# Fitting a helical minibinder to the 5'-nucleotidase SurE

How can a small protein grip a surface that is both charged and greasy? This site on the bacterial 5'-nucleotidase SurE mixes acidic side chains with aromatic rings, methionines and exposed loop backbone. A binder has to cover the nonpolar parts without leaving buried polar groups short of partners.

Target sequence: MRILVVNDDGIEAAGIIRLAALAKEFGEVWVVAPDAQCSAMSQRITVRGELQLRKRADFPVEGVEAYSLSGTPADCVKVAVEYLMKDQLPDIVFSGINKGYNVGYEIAYSGTVGATWEAISKGIRAIAFSVDMEEDYAVTQAHWSEVTRELLTKDITSHEIWNVNFPGCSLEDYKGIQWDAVPAKTQYFLDHYDAEEISEDCRRLTLAGIPITEAPAGTDISALMDGYISVSKIQSTIYKTSNH

Starting binder, 94 residues: SENEAFARKMRRALHQVKYLFGRDKDNAQALKFLKKHAEEFLKQLEEKLAANEDLTEEEIAELKDLIARMKALIERIAARIEELEAEEAAEAGN

All structures and changes in binding described here are predicted, and none is measured. Each round mutates the parent, meaning the best binder so far.

## The third helix and the ends of the first

Round 1. What happens to binding if we go with glutamate 57 to proline and alanine 79 to lysine?

Result: Nothing really; predicted binding is roughly unchanged, and the parent stays. Both positions lie in the binder's third helix, and neither keeps up a contact with the target before or after mutation, which probably explains the indifference.

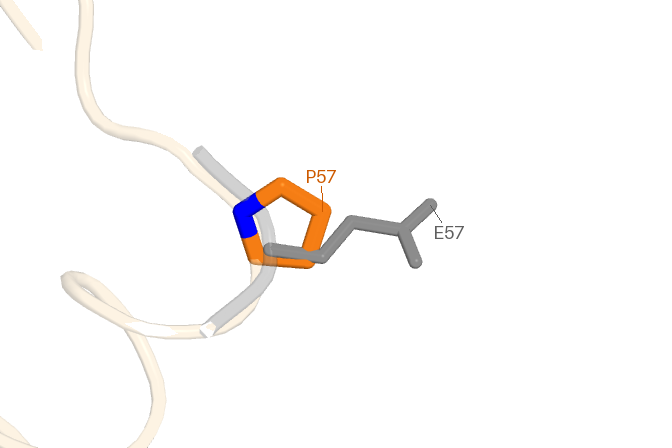
Glutamate 57 to proline, with the old side chain gray and the new one orange; target residues, blue in close-ups, are too distant to appear here. Only one of the repeated predictions is pictured each time, with dashes for its possible hydrogen bonds; the text counts only contacts that most of the models share.

Round 2. Is binding gained or reduced with glycine 22 to isoleucine?

Result: Greatly reduced, in the prediction. Gly22, in the binder's first helix, only grazes the target's Lys99, Met133 and Glu134. The mutant cannot be placed reliably on the target, and such light contacts do not explain so large a loss.

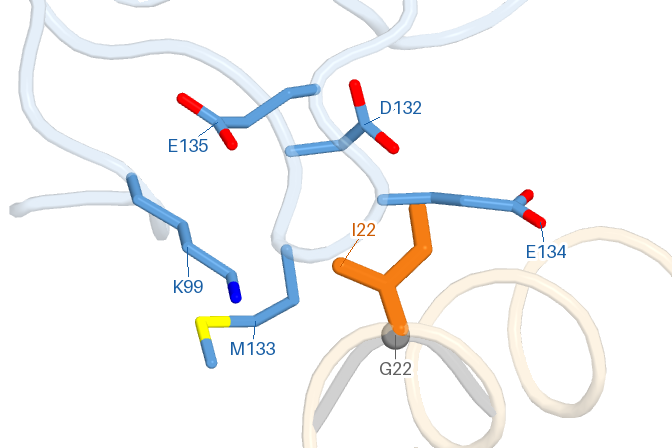
Glycine 22 to isoleucine, overlaid on the parent's pose near target Lys99, Met133 and Glu134.

Round 3. Would the binder bind better or worse after arginine 8 to serine and arginine 23 to histidine?

Result: Far worse, the model suggests. In the parent's first helix, Arg8 forms a salt bridge with target Asp226, while Arg23 rests against target Met133 and hydrogen-bonds to the backbone of Gly209. The mutant has no dependable pose. Shorter side chains may fail to reach these partners, but the blame cannot be divided.

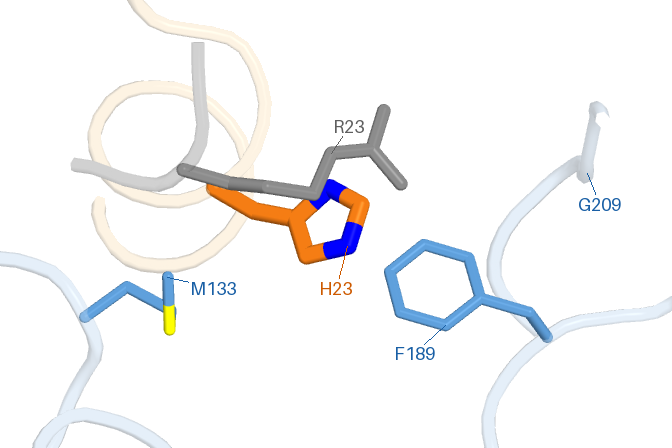
Arginine 23 to histidine, with target Met133, Phe189 and Gly209.

## Around the target's acidic side chains

Round 4. Is the effect of tyrosine 19 to tryptophan and arginine 76 to histidine on affinity positive, negative, or null?

Result: Strongly negative, as computed. Binder Tyr19 nestles among target Tyr101, Asp132, Met133, Tyr188 and Phe189, hydrogen-bonding to the Tyr101 backbone. Binder Arg76 pairs with target Glu134. Tryptophan is bulkier and lacks the hydroxyl, while histidine is mostly uncharged, so either could explain why no convincing complex emerges.

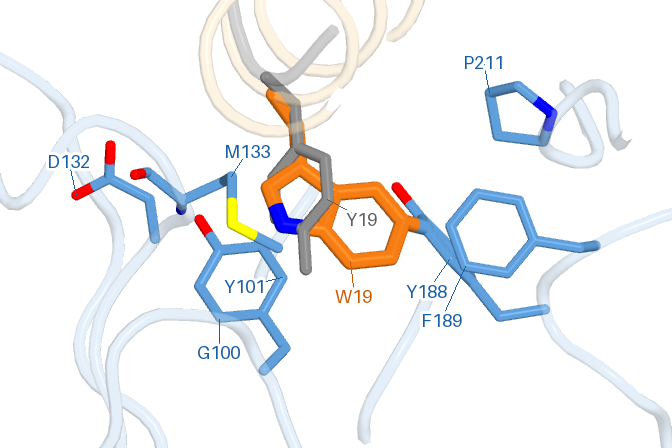
Tyrosine 19 to tryptophan, among target Tyr101, Asp132, Met133, Tyr188 and Phe189.

Round 5. Is binding lost with glycine 22 to alanine?

Result: Yes, predicted binding declines sharply. Alanine adds only a methyl group near target Met133 and Glu134, and it usually stabilizes a helix, yet the binder's placement becomes uncertain. The contacts offer no clear reason.

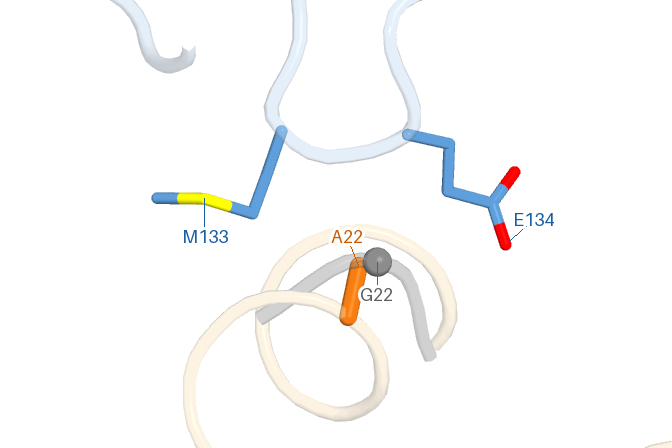
Glycine 22 to alanine, beside target Met133 and Glu134.

Round 6. What happens to binding if we go with arginine 76 to tyrosine?

Result: Modelled binding gets weaker. Arg76 reaches from the binder's third helix to form a salt bridge with target Glu134. The mutant's pose is unresolved, but a neutral ring cannot replace that charge, a plausible cost here and in round 4.

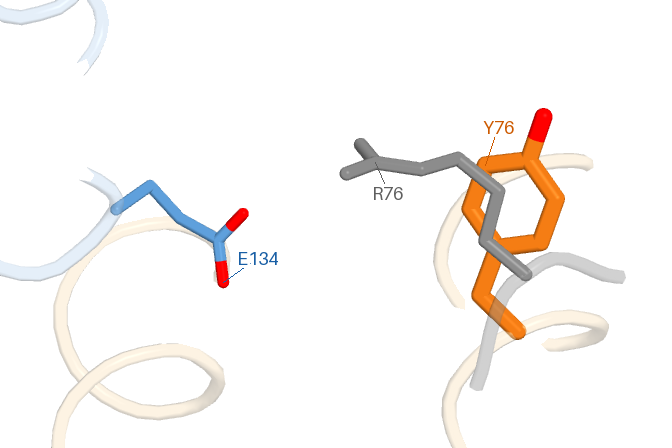
Arginine 76 to tyrosine, with target Glu134.

Round 7. Is binding gained or reduced with arginine 8 to histidine?

Result: Neither; it is predicted to be about the same, so the parent is kept. The salt bridge to target Asp226 becomes a hydrogen bond to the same residue. A full positive charge seems dispensable at this position.

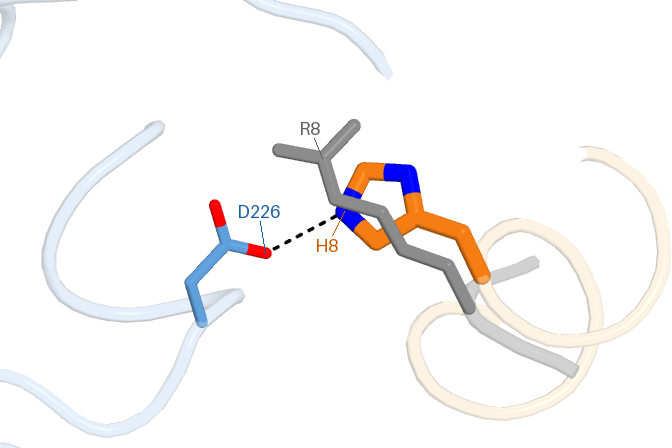
Arginine 8 to histidine, with target Asp226.

Round 8. Would the binder bind better or worse after arginine 69 to histidine?

Result: Worse, according to the prediction. Arg69, on the binder's third helix, makes a salt bridge with target Asp173, and the mutant finds no reliable pose. Histidine probably lacks the reach or charge needed here, although the same swap is tolerated at binder position 8.

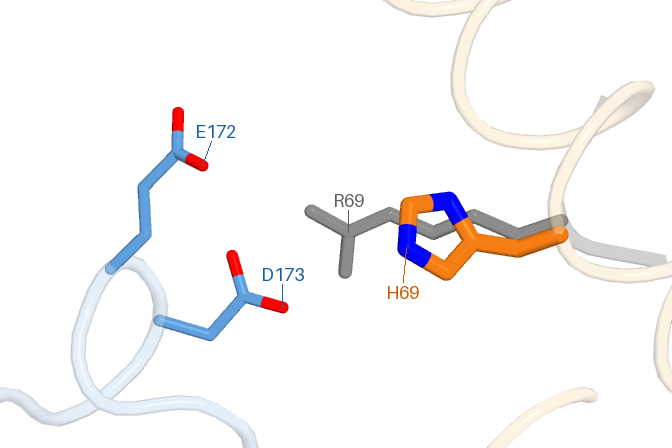
Arginine 69 to histidine, near target Glu172 and Asp173.

Round 9. Is the effect of arginine 8 to asparagine and glycine 22 to leucine on affinity positive, negative, or null?

Result: Positive in the model, and this design becomes the parent. Binder Asn8 gives up the link to target Asp226, while Leu22 now lies against target Met133 and Glu134. The pose shifts too. Binder Lys9 meets target Thr213, binder His15 leaves target Tyr101, and binder Gln16 moves its hydrogen bond from the backbone of target Pro211 to that of Tyr188.

Leucine against methionine is a good nonpolar match, and evidently position 22 can hold a side chain. Perhaps leucine's shape suits it where alanine and isoleucine do not, or perhaps it needs the change at position 8. Neither mutation is tested alone.

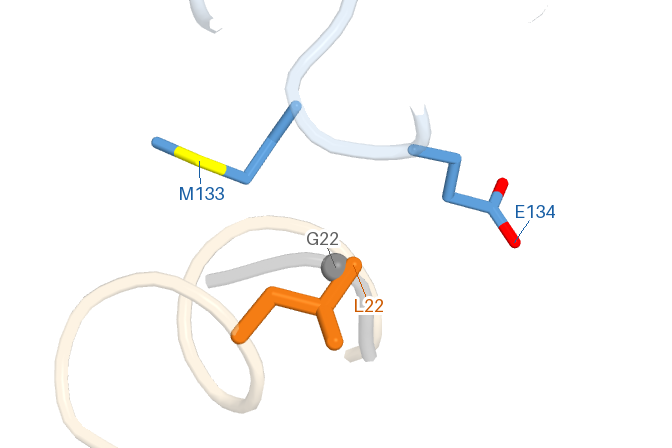
Glycine 22 to leucine, beside target Met133 and Glu134.

## The binder's loop and the patch around target Phe189

Round 10. Is binding lost with asparagine 27 to threonine and alanine 30 to serine?

Result: Yes, computed binding falls steeply. The binder's loop residue Asn27 brushes target Thr206 and Leu207, and Ala30, in its second helix, sits against target Ala208. No trustworthy pose remains. Serine may spoil a small nonpolar contact, or threonine may reshape the loop.

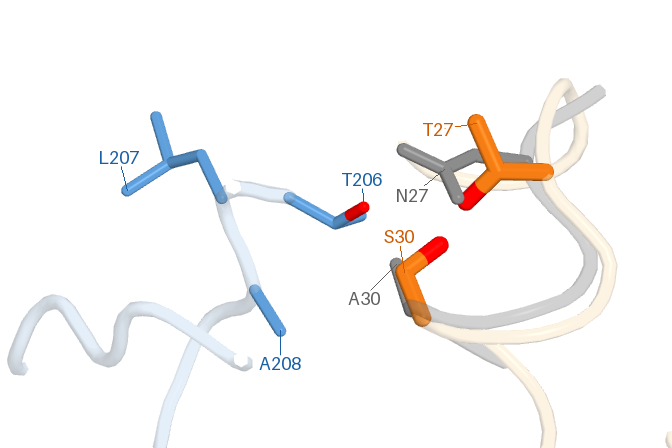
Alanine 30 to serine and asparagine 27 to threonine, overlaid on the parent's pose by target Thr206, Leu207 and Ala208.

Round 11. What happens to binding if we go with tyrosine 19 to phenylalanine and arginine 23 to isoleucine?

Result: Binding is predicted to get much weaker. In the parent, both side chains touch target Met133 and Phe189, and Tyr19 keeps its hydrogen bond to the target's Tyr101 backbone. The mutant cannot be positioned with confidence. The missing hydroxyl, isoleucine's shorter, branched shape, or both may be responsible.

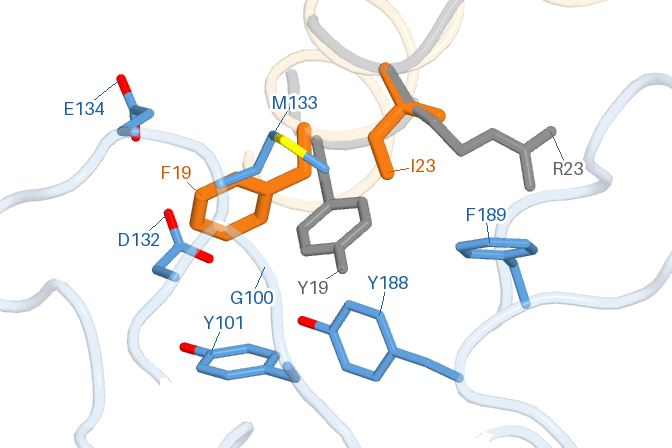
Tyrosine 19 to phenylalanine and arginine 23 to isoleucine, overlaid on the parent's pose with target Tyr101, Met133, Tyr188 and Phe189.

Round 12. Is binding gained or reduced with arginine 23 to tyrosine?

Result: Gained, by prediction, and the mutation is carried forward. Binder Tyr23 covers target Met133 and Phe189 as arginine does, while binder Gln16 loses touch with target Met225. A broad aromatic ring likely suits this nonpolar patch better than a charged group. The smaller histidine and isoleucine appear here only alongside other mutations, so they give no clean comparison.

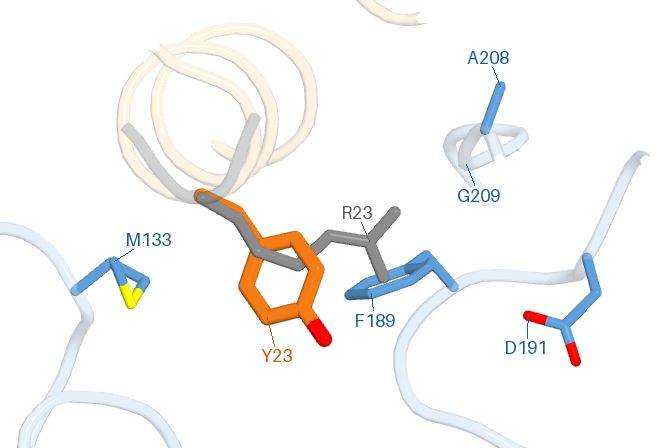
Arginine 23 to tyrosine, with target Met133, Phe189, Asp191 and Gly209.

Round 13. Would the binder bind better or worse after asparagine 27 to serine?

Result: It is expected to bind far worse. Binder Asn27 only skims target Thr206 and Leu207, too little to explain why the pose becomes unreliable. Asparagine can adopt backbone angles that most residues disfavor, so it may hold the loop in shape, which would also fit round 10.

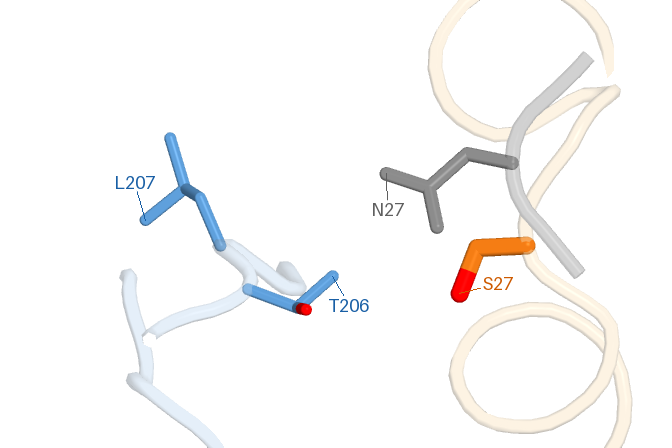
Asparagine 27 to serine, near target Thr206 and Leu207.

Round 14. Is the effect of leucine 20 to isoleucine on affinity positive, negative, or null?

Result: Positive, as modelled, giving a new parent. Either side chain, projecting from the first helix, contacts target Phe189, Gly209 and Pro211. With the partners unchanged, the cause is unclear, though branching nearer the backbone may give a snugger fit.

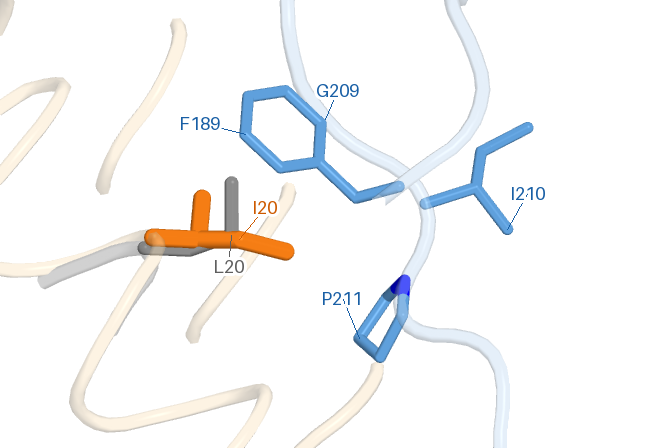
Leucine 20 to isoleucine, with target Phe189, Gly209, Ile210 and Pro211.

## The first helix's polar contacts and the neighboring helix

Round 15. Is binding lost with arginine 12 to isoleucine and phenylalanine 33 to tyrosine?

Result: Yes, predicted binding declines. Binder Ile12 still touches target Thr213 and Met225, but lacks arginine's salt bridge to Asp226 and hydrogen bond to the Thr213 backbone. In the binder's second helix, Tyr33 keeps target His192, Ala208 and Ile210 but loses Gly209.

Elsewhere, binder Lys9 trades target Thr213 for a salt bridge with Glu214, and binder Gln16 regains target Met225. These gains apparently fail to compensate, though neither mutation can be singled out.

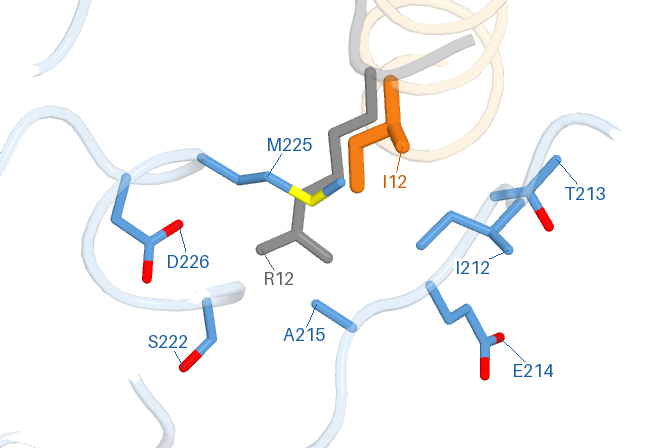
Arginine 12 to isoleucine, with target Thr213, Glu214, Met225 and Asp226.

Round 16. What happens to binding if we go with histidine 15 to leucine?

Result: Computed binding gets far weaker. In the parent, His15 hydrogen-bonds to target Asp132 and Tyr188. Leucine can do neither and would probably leave those groups facing a greasy side chain, although the mutant yields no firm pose to confirm it.

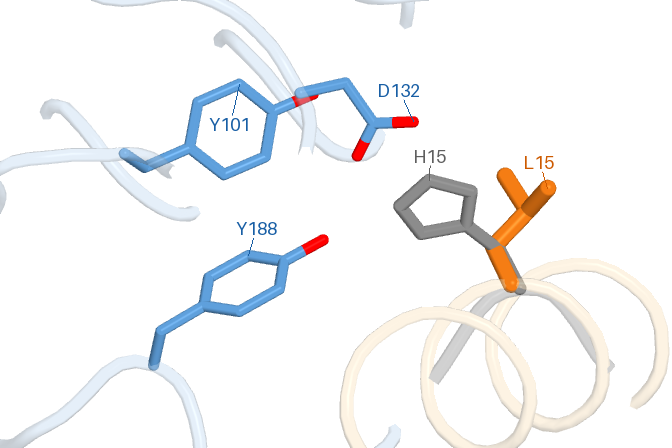
Histidine 15 to leucine, overlaid on the parent's pose with target Tyr101, Asp132 and Tyr188.

Round 17. Is binding gained or reduced with lysine 18 to arginine?

Result: Neither; the prediction is essentially unchanged, and the parent keeps its lysine. Arginine preserves the salt bridge to target Glu134 and also leans against that residue. The shared charge seems to matter more than the added contact.

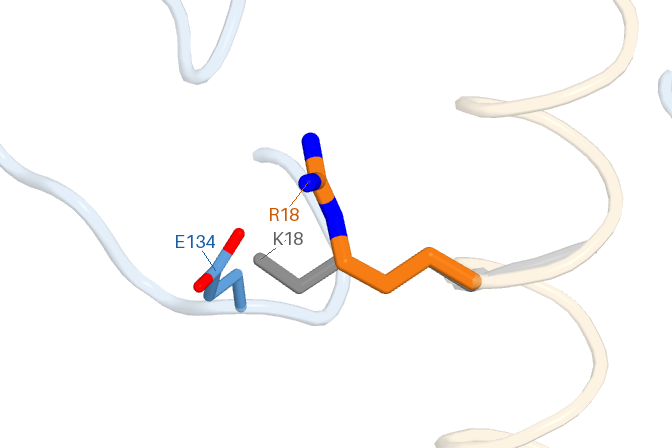
Lysine 18 to arginine, with target Glu134.

Round 18. Would the binder bind better or worse after lysine 18 to tyrosine and tyrosine 19 to phenylalanine?

Result: Much worse, in the model. The pair removes both the charge facing target Glu134 and the hydroxyl that presumably bonds to the target's Tyr101 backbone, and no credible pose is found. Round 11 also includes binder Phe19, which casts suspicion on it without isolating it.

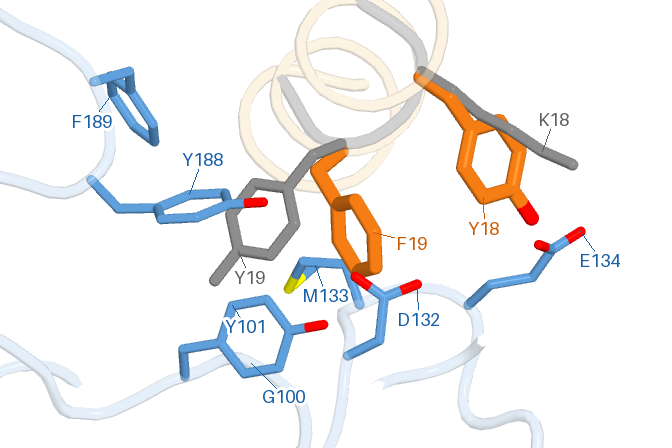
Tyrosine 19 to phenylalanine and lysine 18 to tyrosine, overlaid on the parent's pose with target Tyr101, Met133, Glu134 and Phe189.

## The whole interface

The best design comes from round 14 and carries arginine 8 to asparagine, leucine 20 to isoleucine, glycine 22 to leucine and arginine 23 to tyrosine. It is predicted to bind far better than the start, with a confidently modelled interface.

Final binder: SENEAFANKMRRALHQVKYIFLYDKDNAQALKFLKKHAEEFLKQLEEKLAANEDLTEEEIAELKDLIARMKALIERIAARIEELEAEEAAEAGN

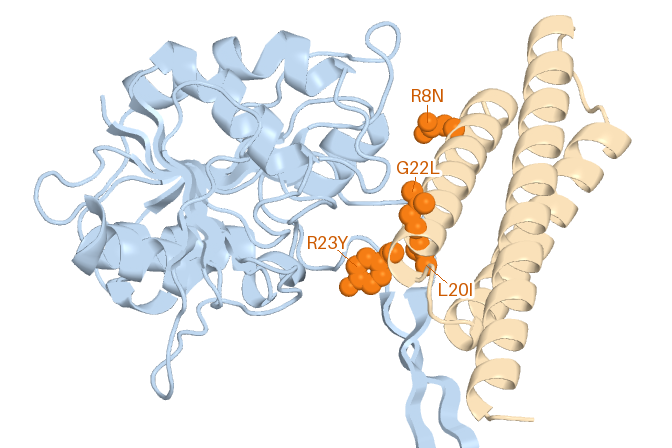
The final complex, with the target pale blue, the binder pale orange and side chains that differ from the start as orange spheres.

What does this target want from a binder? The predictions favor a first helix that covers target Met133, Phe189 and Pro211 with nonpolar and aromatic side chains: the binder's Tyr19, Ile20, Tyr23 and Leu22, the last tested only with Asn8. From the binder's second helix, Ala30, Phe33, His37 and Phe41 extend that cover along the target's stretch from Ala208 to Thr213.

They also favor polar partners beside this patch: binder Arg12 for target Asp226, binder His15 for target Asp132 and Tyr188, binder Gln16 for exposed target backbone, and lysine or arginine at binder position 18 for target Glu134. The binder's Asn27 is worth keeping despite its faint contacts.

The predictions argue against leucine at binder position 15, serine at 27, and alanine or isoleucine at 22 in the starting design, where replacing Arg69 or Arg76 is also costly. Every design that replaces binder Tyr19 fares far worse, always with a second mutation, so keeping both its ring and its hydroxyl is the cautious choice.